# Shaping a minibinder against a bacterial hemerythrin family protein

A glutamine, set among the hydrophobic side chains of one helix, marked the binding site on this bacterial hemerythrin family protein. Variants of a 63-residue minibinder were compared at this site, each against the parent sequence, meaning the best design up to that point. All structures and outcomes were computed, with no affinity measurements behind them.

Target sequence: MLNQPLIWDAKFEIGVEEIDQQHRFFLSLINRLSIELERNDNQKYLLALFSELNAYARFHFISEENIMLRAAYPNLEEHRRQHLELVEQLHAKEWKLRSRSSAEEGGHIVAFLVQWFLVHTSQEDKQFADFLLS

Starting binder: KKDMSPEDLKKIASEINEILEEGPSSPESKKRIRKLIKYLKENFGDPIARWLIYALNRLLKFS

This is the structural model for those sequences.
Amino acid sequence: MLNQPLIWDAKFEIGVEEIDQQHRFFLSLINRLSIELERNDNQKYLLALFSELNAYARFHFISEENIMLRAAYPNLEEHRRQHLELVEQLHAKEWKLRSRSSAEEGGHIVAFLVQWFLVHTSQEDKQFADFLLS
Amino acid sequence: KKDMSPEDLKKIASEINEILEEGPSSPESKKRIRKLIKYLKENFGDPIARWLIYALNRLLKFS
């Protein structure tokens, strides 16, 4: 069984079940990517995993945006802008992964994803959850 | 030790992004990374800090 270096904790939950379920899956993709980058023995599979992560991020952002739209969340457009920024950054990082040493770029990618995930979920998505309670 | 506040997290994340933009391989960046790891270990014990420590250790290892 693969190690799971990043452990889900209830502290990460924002209280919107569909979003929380998707965040748990996103974490599992980050964990899988991190493990494969450390193994550094199958570049084709690594790129396929990163492509899967990019596709899931886009799906997840659309799903969040639809929930926010249905709720008439006033800050929806700012969330869309943040989501578009990440999608652009992930595409650039994928290009670098194809053209550079995967070990070095892998460390950069993991650090980027971890800090981004933590900030986005604990601050931006939490603001939406708080709006729903207001 | 305490849990990371949203403000604490934002400050640490901002510094990580600066390091990534400047290039994490320089001696100056590696020194900053080690200082961040030490700061996180000394001040926080929550899952957010543990994730950040993991990410910073990987960044240091592969820079």

In the starting model, the binder's first helix ran along the target from His108, past that glutamine, Gln115, to Gln123. Its third helix covered a hydrophobic patch around the target's Leu6, Phe12 and Leu118, and reached the target's Ser34 and Glu38.

## The first and third helices

Substituting leucine 20 to proline made the modelled interaction far weaker. The leucine had rested against the target's His108 and Phe112, whereas proline only grazed His108. Proline lacks a backbone amide hydrogen and may also have disturbed the helix. A new salt bridge from binder Glu21 to target Lys96 evidently did not compensate.

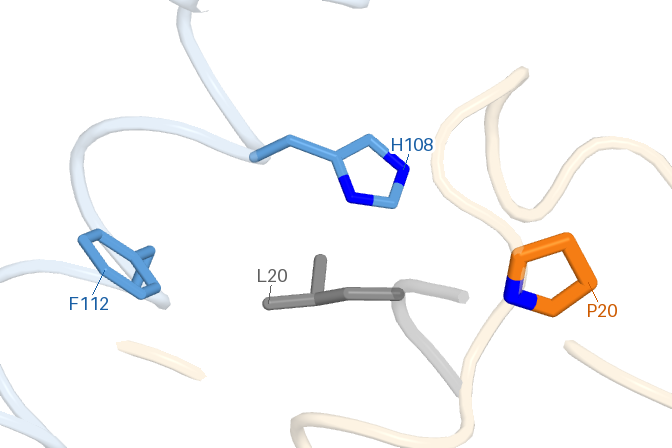
Leucine 20 to proline, with the old side chain in gray, the new one in orange and the target's His108 and Phe112 in blue. Dashes in these pictures mark polar contacts in a single prediction; the discussion ignores those that don't recur across predictions.

Glutamate 28 to lysine, together with tyrosine 54 to phenylalanine, left the prediction essentially unchanged. Neither residue at position 28 made lasting contact with the target. Phe54 gave up the hydrogen bond to target Ser34 but still lay against that residue, Pro5 and Leu6.

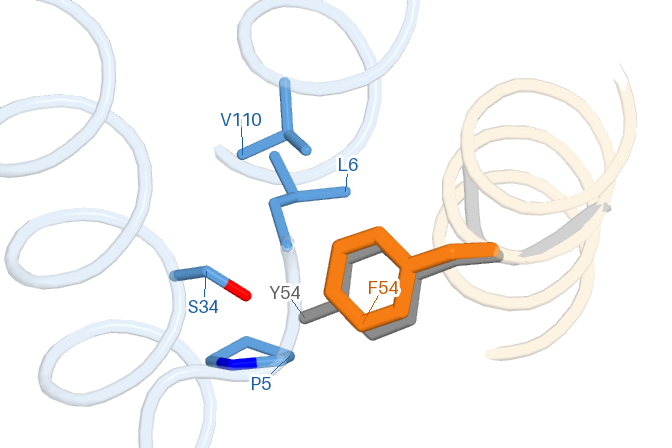
Tyrosine 54 to phenylalanine, beside the target's Pro5, Leu6 and Ser34.

A variant combining leucine 9 to phenylalanine and proline 24 to alanine came out far behind in the prediction. Phe9 retained the target's Leu118 and Val119 as partners, but Ala24 scarcely reached target His108. Hydrogen bonds from binder Pro6 to target Gln123 and from binder Asn17 to target Gln115 disappeared. The larger ring may have displaced the first helix, although either substitution could have been responsible.

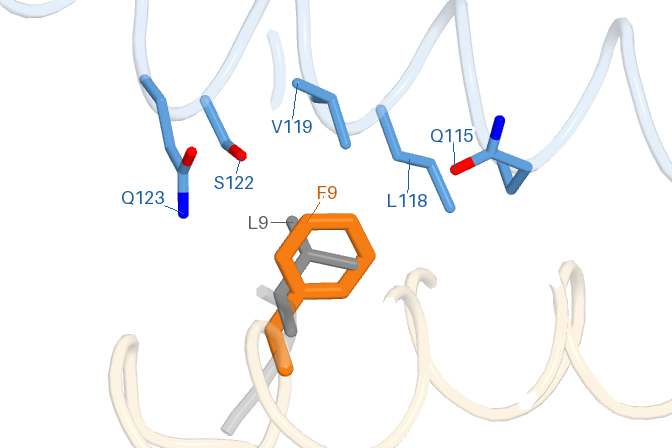
Leucine 9 to phenylalanine, near the target's Gln115, Leu118, Val119 and Gln123.

With leucine 20 to isoleucine and tryptophan 51 to asparagine, the binder was about as likely to bind as before, by the model. Ile20 stayed on target Phe112 and exchanged His108 for Ala111. Asn51 preserved contact with target Leu6 and a hydrogen bond to the backbone of Ile7, but lost the tryptophan's other hydrophobic partners. New packing of binder Pro47 and Arg50 against target Ile7 may have offset this.

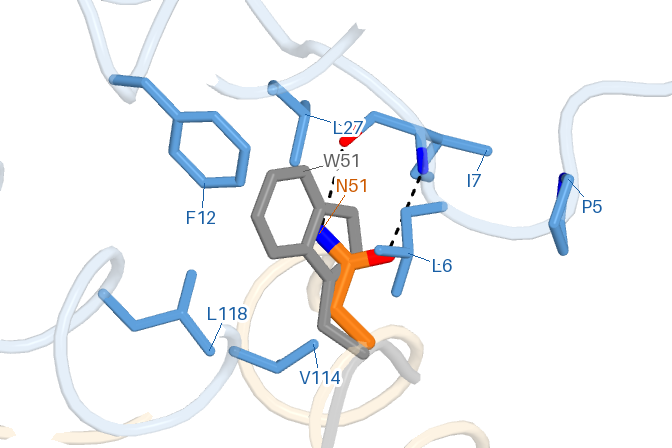
Tryptophan 51 to asparagine, among the target's Leu6, Ile7, Phe12 and Leu118.

Pairing leucine 9 to phenylalanine with asparagine 17 to glutamine weakened the modelled interaction greatly. Phe9 added contact with target Gln123, but binder Pro6 no longer packed there, and target Gln115 lost both its hydrogen bond to position 17 and its contact with binder Ala13. Both Phe9 variants thus fared badly, casting suspicion on the ring without isolating it.

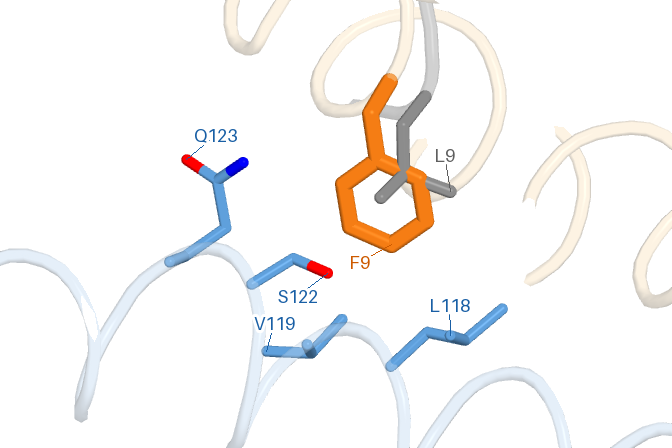
Leucine 9 to phenylalanine, facing the target's Leu118, Val119, Ser122 and Gln123.

## The far end of the third helix

On its own, tyrosine 54 to phenylalanine came out level with the parent sequence in the prediction. The ring kept only target Leu6, while binder Phe62 picked up target Leu37 and Gly107. The hydroxyl's bond to target Ser34 again appeared dispensable.

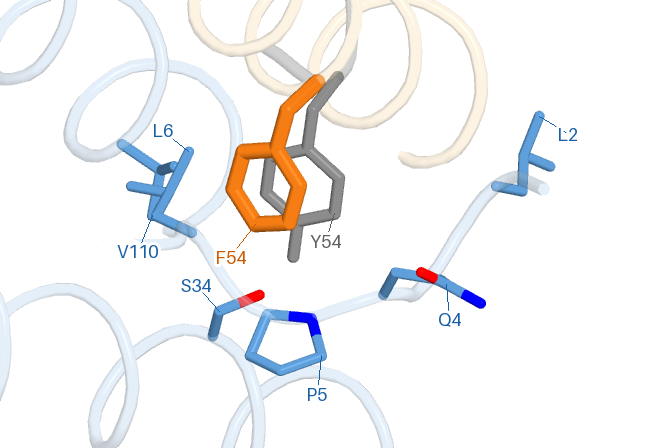
Tyrosine 54 to phenylalanine, with the target's Pro5, Leu6, Ser34 and Val110.

Changing phenylalanine 62 to methionine made little difference to predicted binding. The flexible side chain left target Ala103 for Glu104, Gly107 and His108, and the salt bridge between binder Arg58 and target Glu38 was lost.

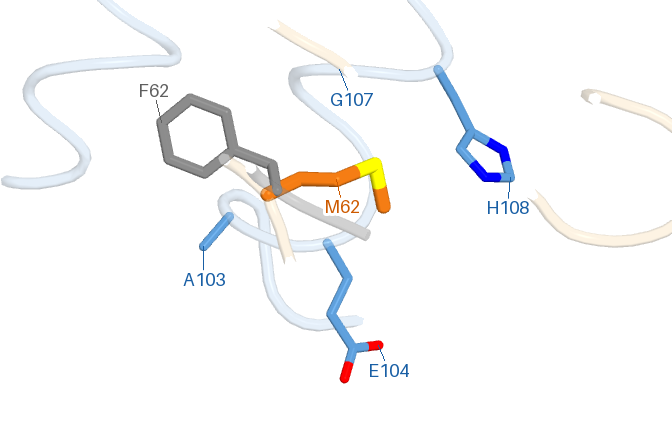
Phenylalanine 62 to methionine, alongside the target's Ala103, Glu104, Gly107 and His108.

The modelled interaction also held steady after phenylalanine 62 to glutamine. A hydrogen bond to the backbone of target His108 replaced packing against Ala103, while binder Pro24 and Leu59 withdrew from that histidine and binder Arg58 again lost its salt bridge. Position 62 seemed to need no aromatic ring.

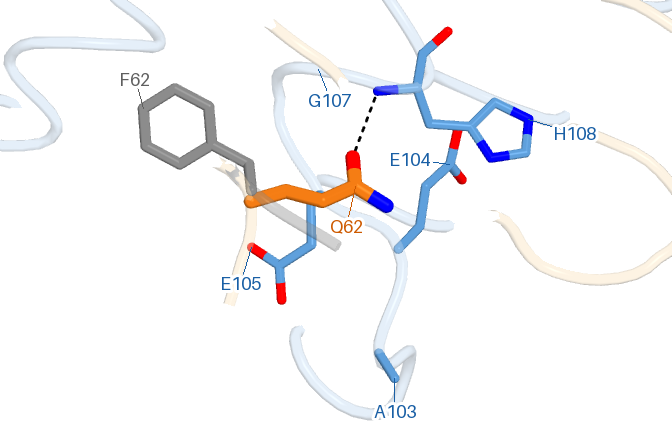
Phenylalanine 62 to glutamine, near the target's Ala103, Glu104 and His108.

## The hydrophobic patch around target Phe12

Tryptophan 51 to asparagine, made alone, neither strengthened nor weakened the modelled interaction appreciably. Asparagine kept the target's Leu6 and the Ile7 backbone but surrendered Phe12, Leu27, Val114, Phe117 and Leu118. Binder Pro47 and Arg50 again met target Ile7, and Arg50 hydrogen-bonded to the backbone of target Pro5. The tryptophan apparently contributed less than its broad footprint suggested.

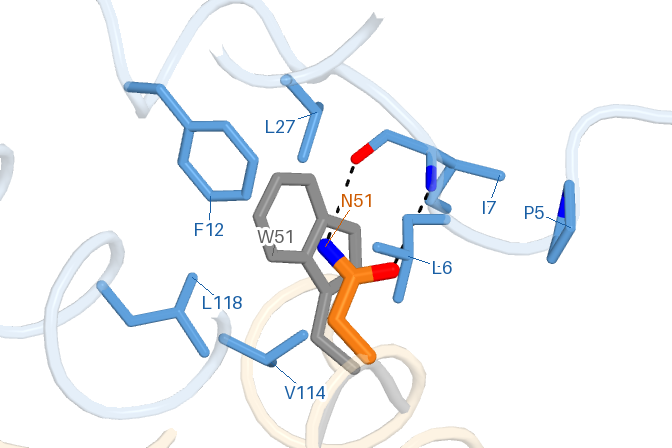
Tryptophan 51 to asparagine, with the target's Pro5, Leu6, Ile7 and Phe12.

A variant carrying tryptophan 51 to valine and phenylalanine 62 to lysine roughly matched the parent sequence in the prediction. Valine lost the bond to target Ile7 but still touched Leu6, Phe12, Val114 and Leu118. Lys62 found no stable partner, further evidence of a permissive position.

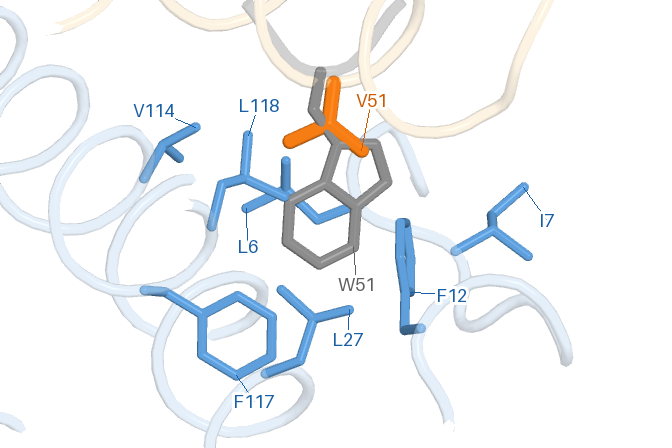
Tryptophan 51 to valine, amid the target's Leu6, Phe12, Val114 and Leu118.

Isoleucine 16 to methionine with isoleucine 48 to valine left predicted binding much as it was. Met16 stayed against target Gln115 and also reached Ala111, while the shorter Val48 lost target Lys11 but kept Phe12 and Leu118. Both substitutions preserved hydrophobic character, which probably explained their tolerance.

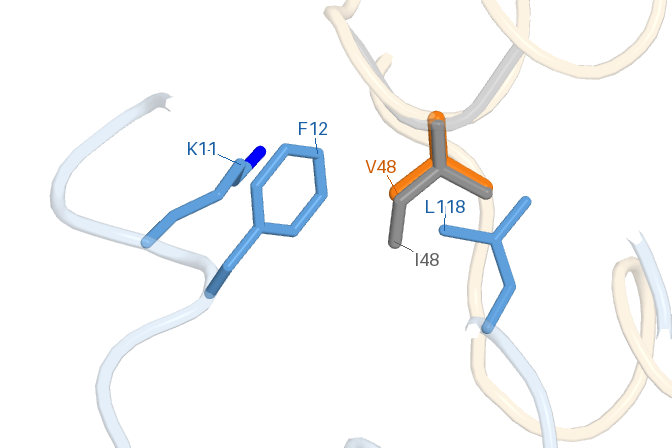
Isoleucine 48 to valine, beside the target's Lys11, Phe12 and Leu118.

Substituting tryptophan 51 to leucine made the modelled interaction stronger, and this variant replaced the starting design as the parent sequence. Leucine kept the target's Leu6, Phe12, Leu27 and Leu118 without the hydrogen bond to Ile7, and binder Pro47 gained contact with target Lys11. Leucine may have fitted more easily than the bulky tryptophan while filling the patch better than the shorter valine or polar asparagine.

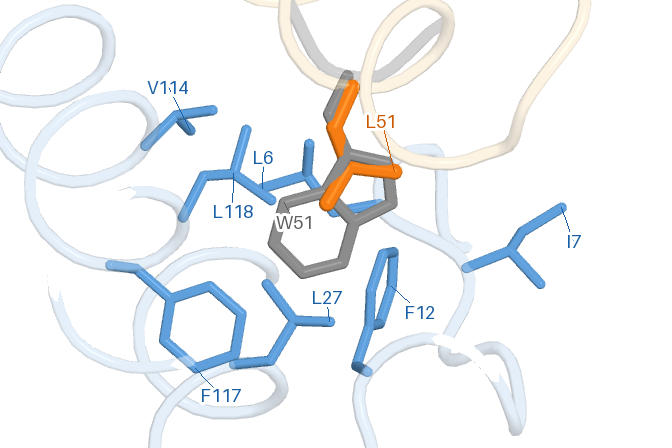
Tryptophan 51 to leucine, among the target's Leu6, Phe12, Leu27 and Leu118.

## Along the target helix bearing Gln115

Proline 24 to serine combined with alanine 55 to leucine fell behind the new parent sequence in the prediction. Ser24 formed hydrogen bonds with target Glu104 and His108, and Leu55 added target Val110 to the alanine's partners, Ala111 and Val114. However, binder Ile16 and Leu52 both lost their packing against target Gln115. Extra bulk at position 55 might have wedged the helices apart, but its effect was not separated from that of losing the rigid proline.

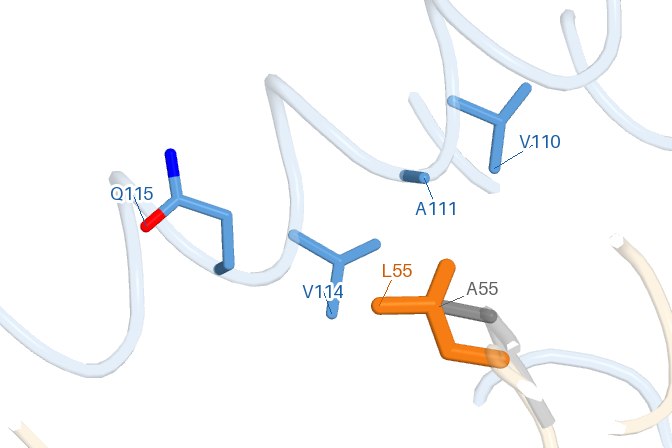
Alanine 55 to leucine, opposite the target's Val110, Ala111, Val114 and Gln115.

Proline 6 to leucine and serine 63 to leucine together brought no clear predicted change. Leu6 of the binder lay against target Ser122 and Gln123, replacing a backbone hydrogen bond to the latter. Leu63 settled on target Glu104, which serine had only brushed. Neither substitution was kept.

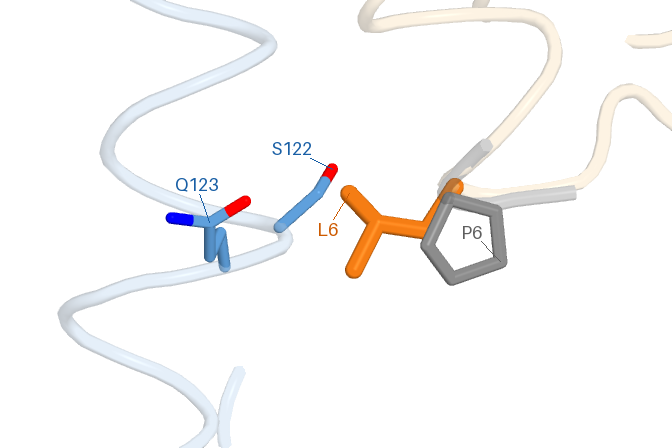
Proline 6 to leucine, next to the target's Ser122 and Gln123.

After lysine 10 to glutamine and isoleucine 16 to serine, the design was less likely to bind, by the model. Gln10 largely lost the lysine's contact with target Gln123. Ser16 offered target Gln115 a hydrogen bond in place of packing, and binder Leu52 also left that glutamine. This suggested that Gln115 benefited from nonpolar cover, although the lysine's loss may have contributed.

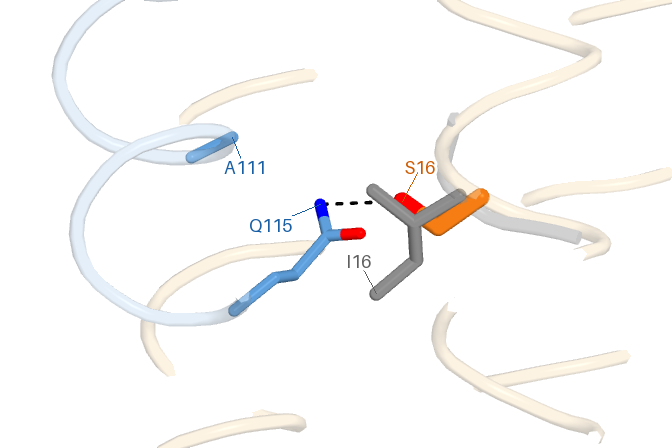
Isoleucine 16 to serine, with the target's Ala111 and Gln115.

## The length of the third helix

The prediction hardly moved with proline 47 to alanine. Alanine kept the target's Asp9 and Phe12 but not Lys11, and binder Arg50 gained a salt bridge to target Asp9. The parent sequence was retained.

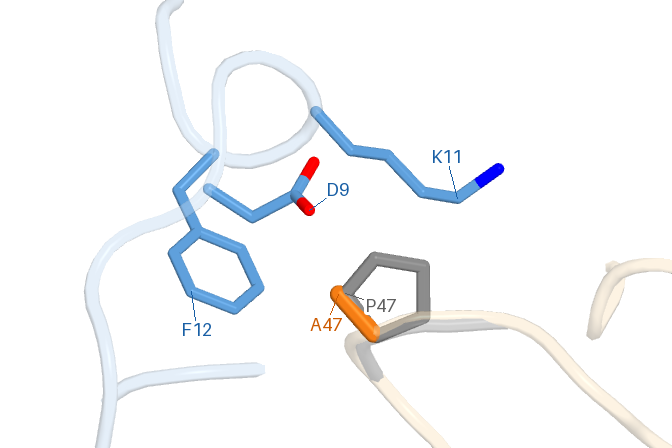
Proline 47 to alanine, beside the target's Asp9, Lys11 and Phe12.

When proline 47 to alanine was joined by arginine 58 to valine, the variant came out ahead in the prediction, and both substitutions were carried forward. Arginine had formed hydrogen bonds with target Ser34 and a salt bridge with Glu38, whereas valine simply sat against target Gly107 and Val110. Ala47 behaved as before, while binder Asp46 gained a salt bridge to target Lys11. Since Ala47 alone had been neutral, the gain pointed to Val58, possibly in concert with it. A compact hydrophobic group may have cost less to immobilize and shield from water than a long, charged one.

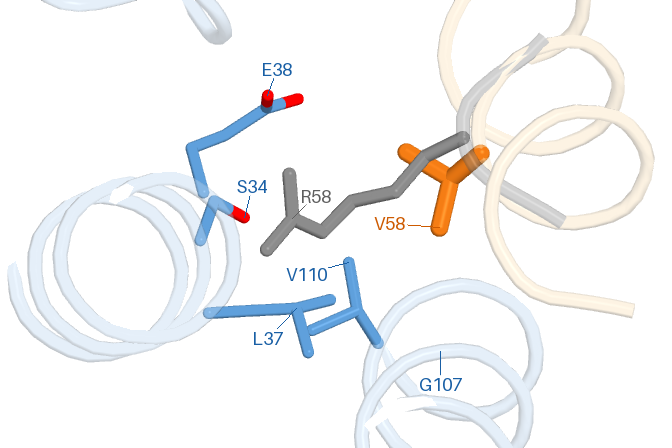
Arginine 58 to valine, with the target's Ser34, Glu38, Gly107 and Val110.

Leucine 52 to methionine gave a modelled interaction on a par with that of the parent sequence and was not retained. Methionine, similar in size and hydrophobicity, touched the same target residues, Gln115 and Leu118.

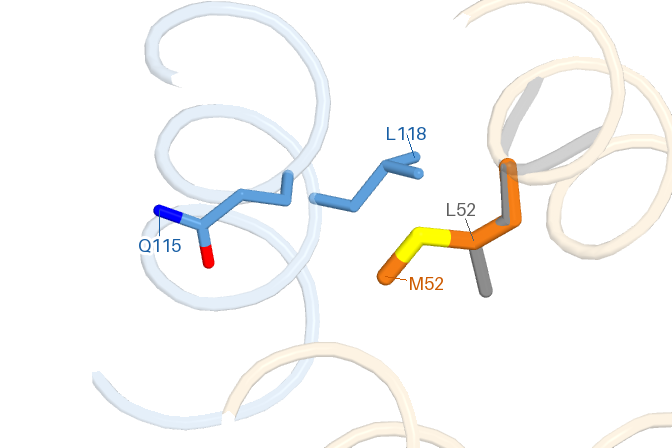
Leucine 52 to methionine, against the target's Gln115 and Leu118.

## The interface as a whole

The best design combined proline 47 to alanine, tryptophan 51 to leucine and arginine 58 to valine. It came out far ahead of the starting binder in the prediction, with a confidently modelled interface.

Final binder: KKDMSPEDLKKIASEINEILEEGPSSPESKKRIRKLIKYLKENFGDAIARLLIYALNVLLKFS

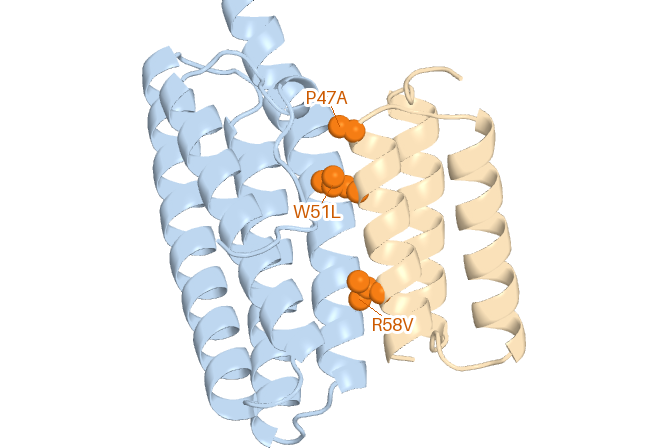
The final complex, with the target in pale blue, the binder in pale orange and the side chains that differ from the start as orange spheres.

The predictions favored aliphatic side chains of moderate size on the binder's third helix: leucine at 51 against the target's Leu6, Phe12 and Leu118, and valine at 58, accompanied by Ala47, against the target's Gly107 and Val110. Binder positions 48, 52 and 54 accepted conservative hydrophobic replacements, and position 62 tolerated varied chemistry.

Along the target helix from His108 to Gln123, the predictions favored retaining the binder's Leu9, Lys10, Asn17, Pro24 and small Ala55, with hydrophobic residues at 16 and 20, although most of this evidence came from paired substitutions. They argued against proline at 20 and, more tentatively, against added bulk at 9 or 55 and a small polar residue at 16. Overall, they favored well-fitted nonpolar packing and preserved contacts around target Gln115 over additional hydrogen bonds.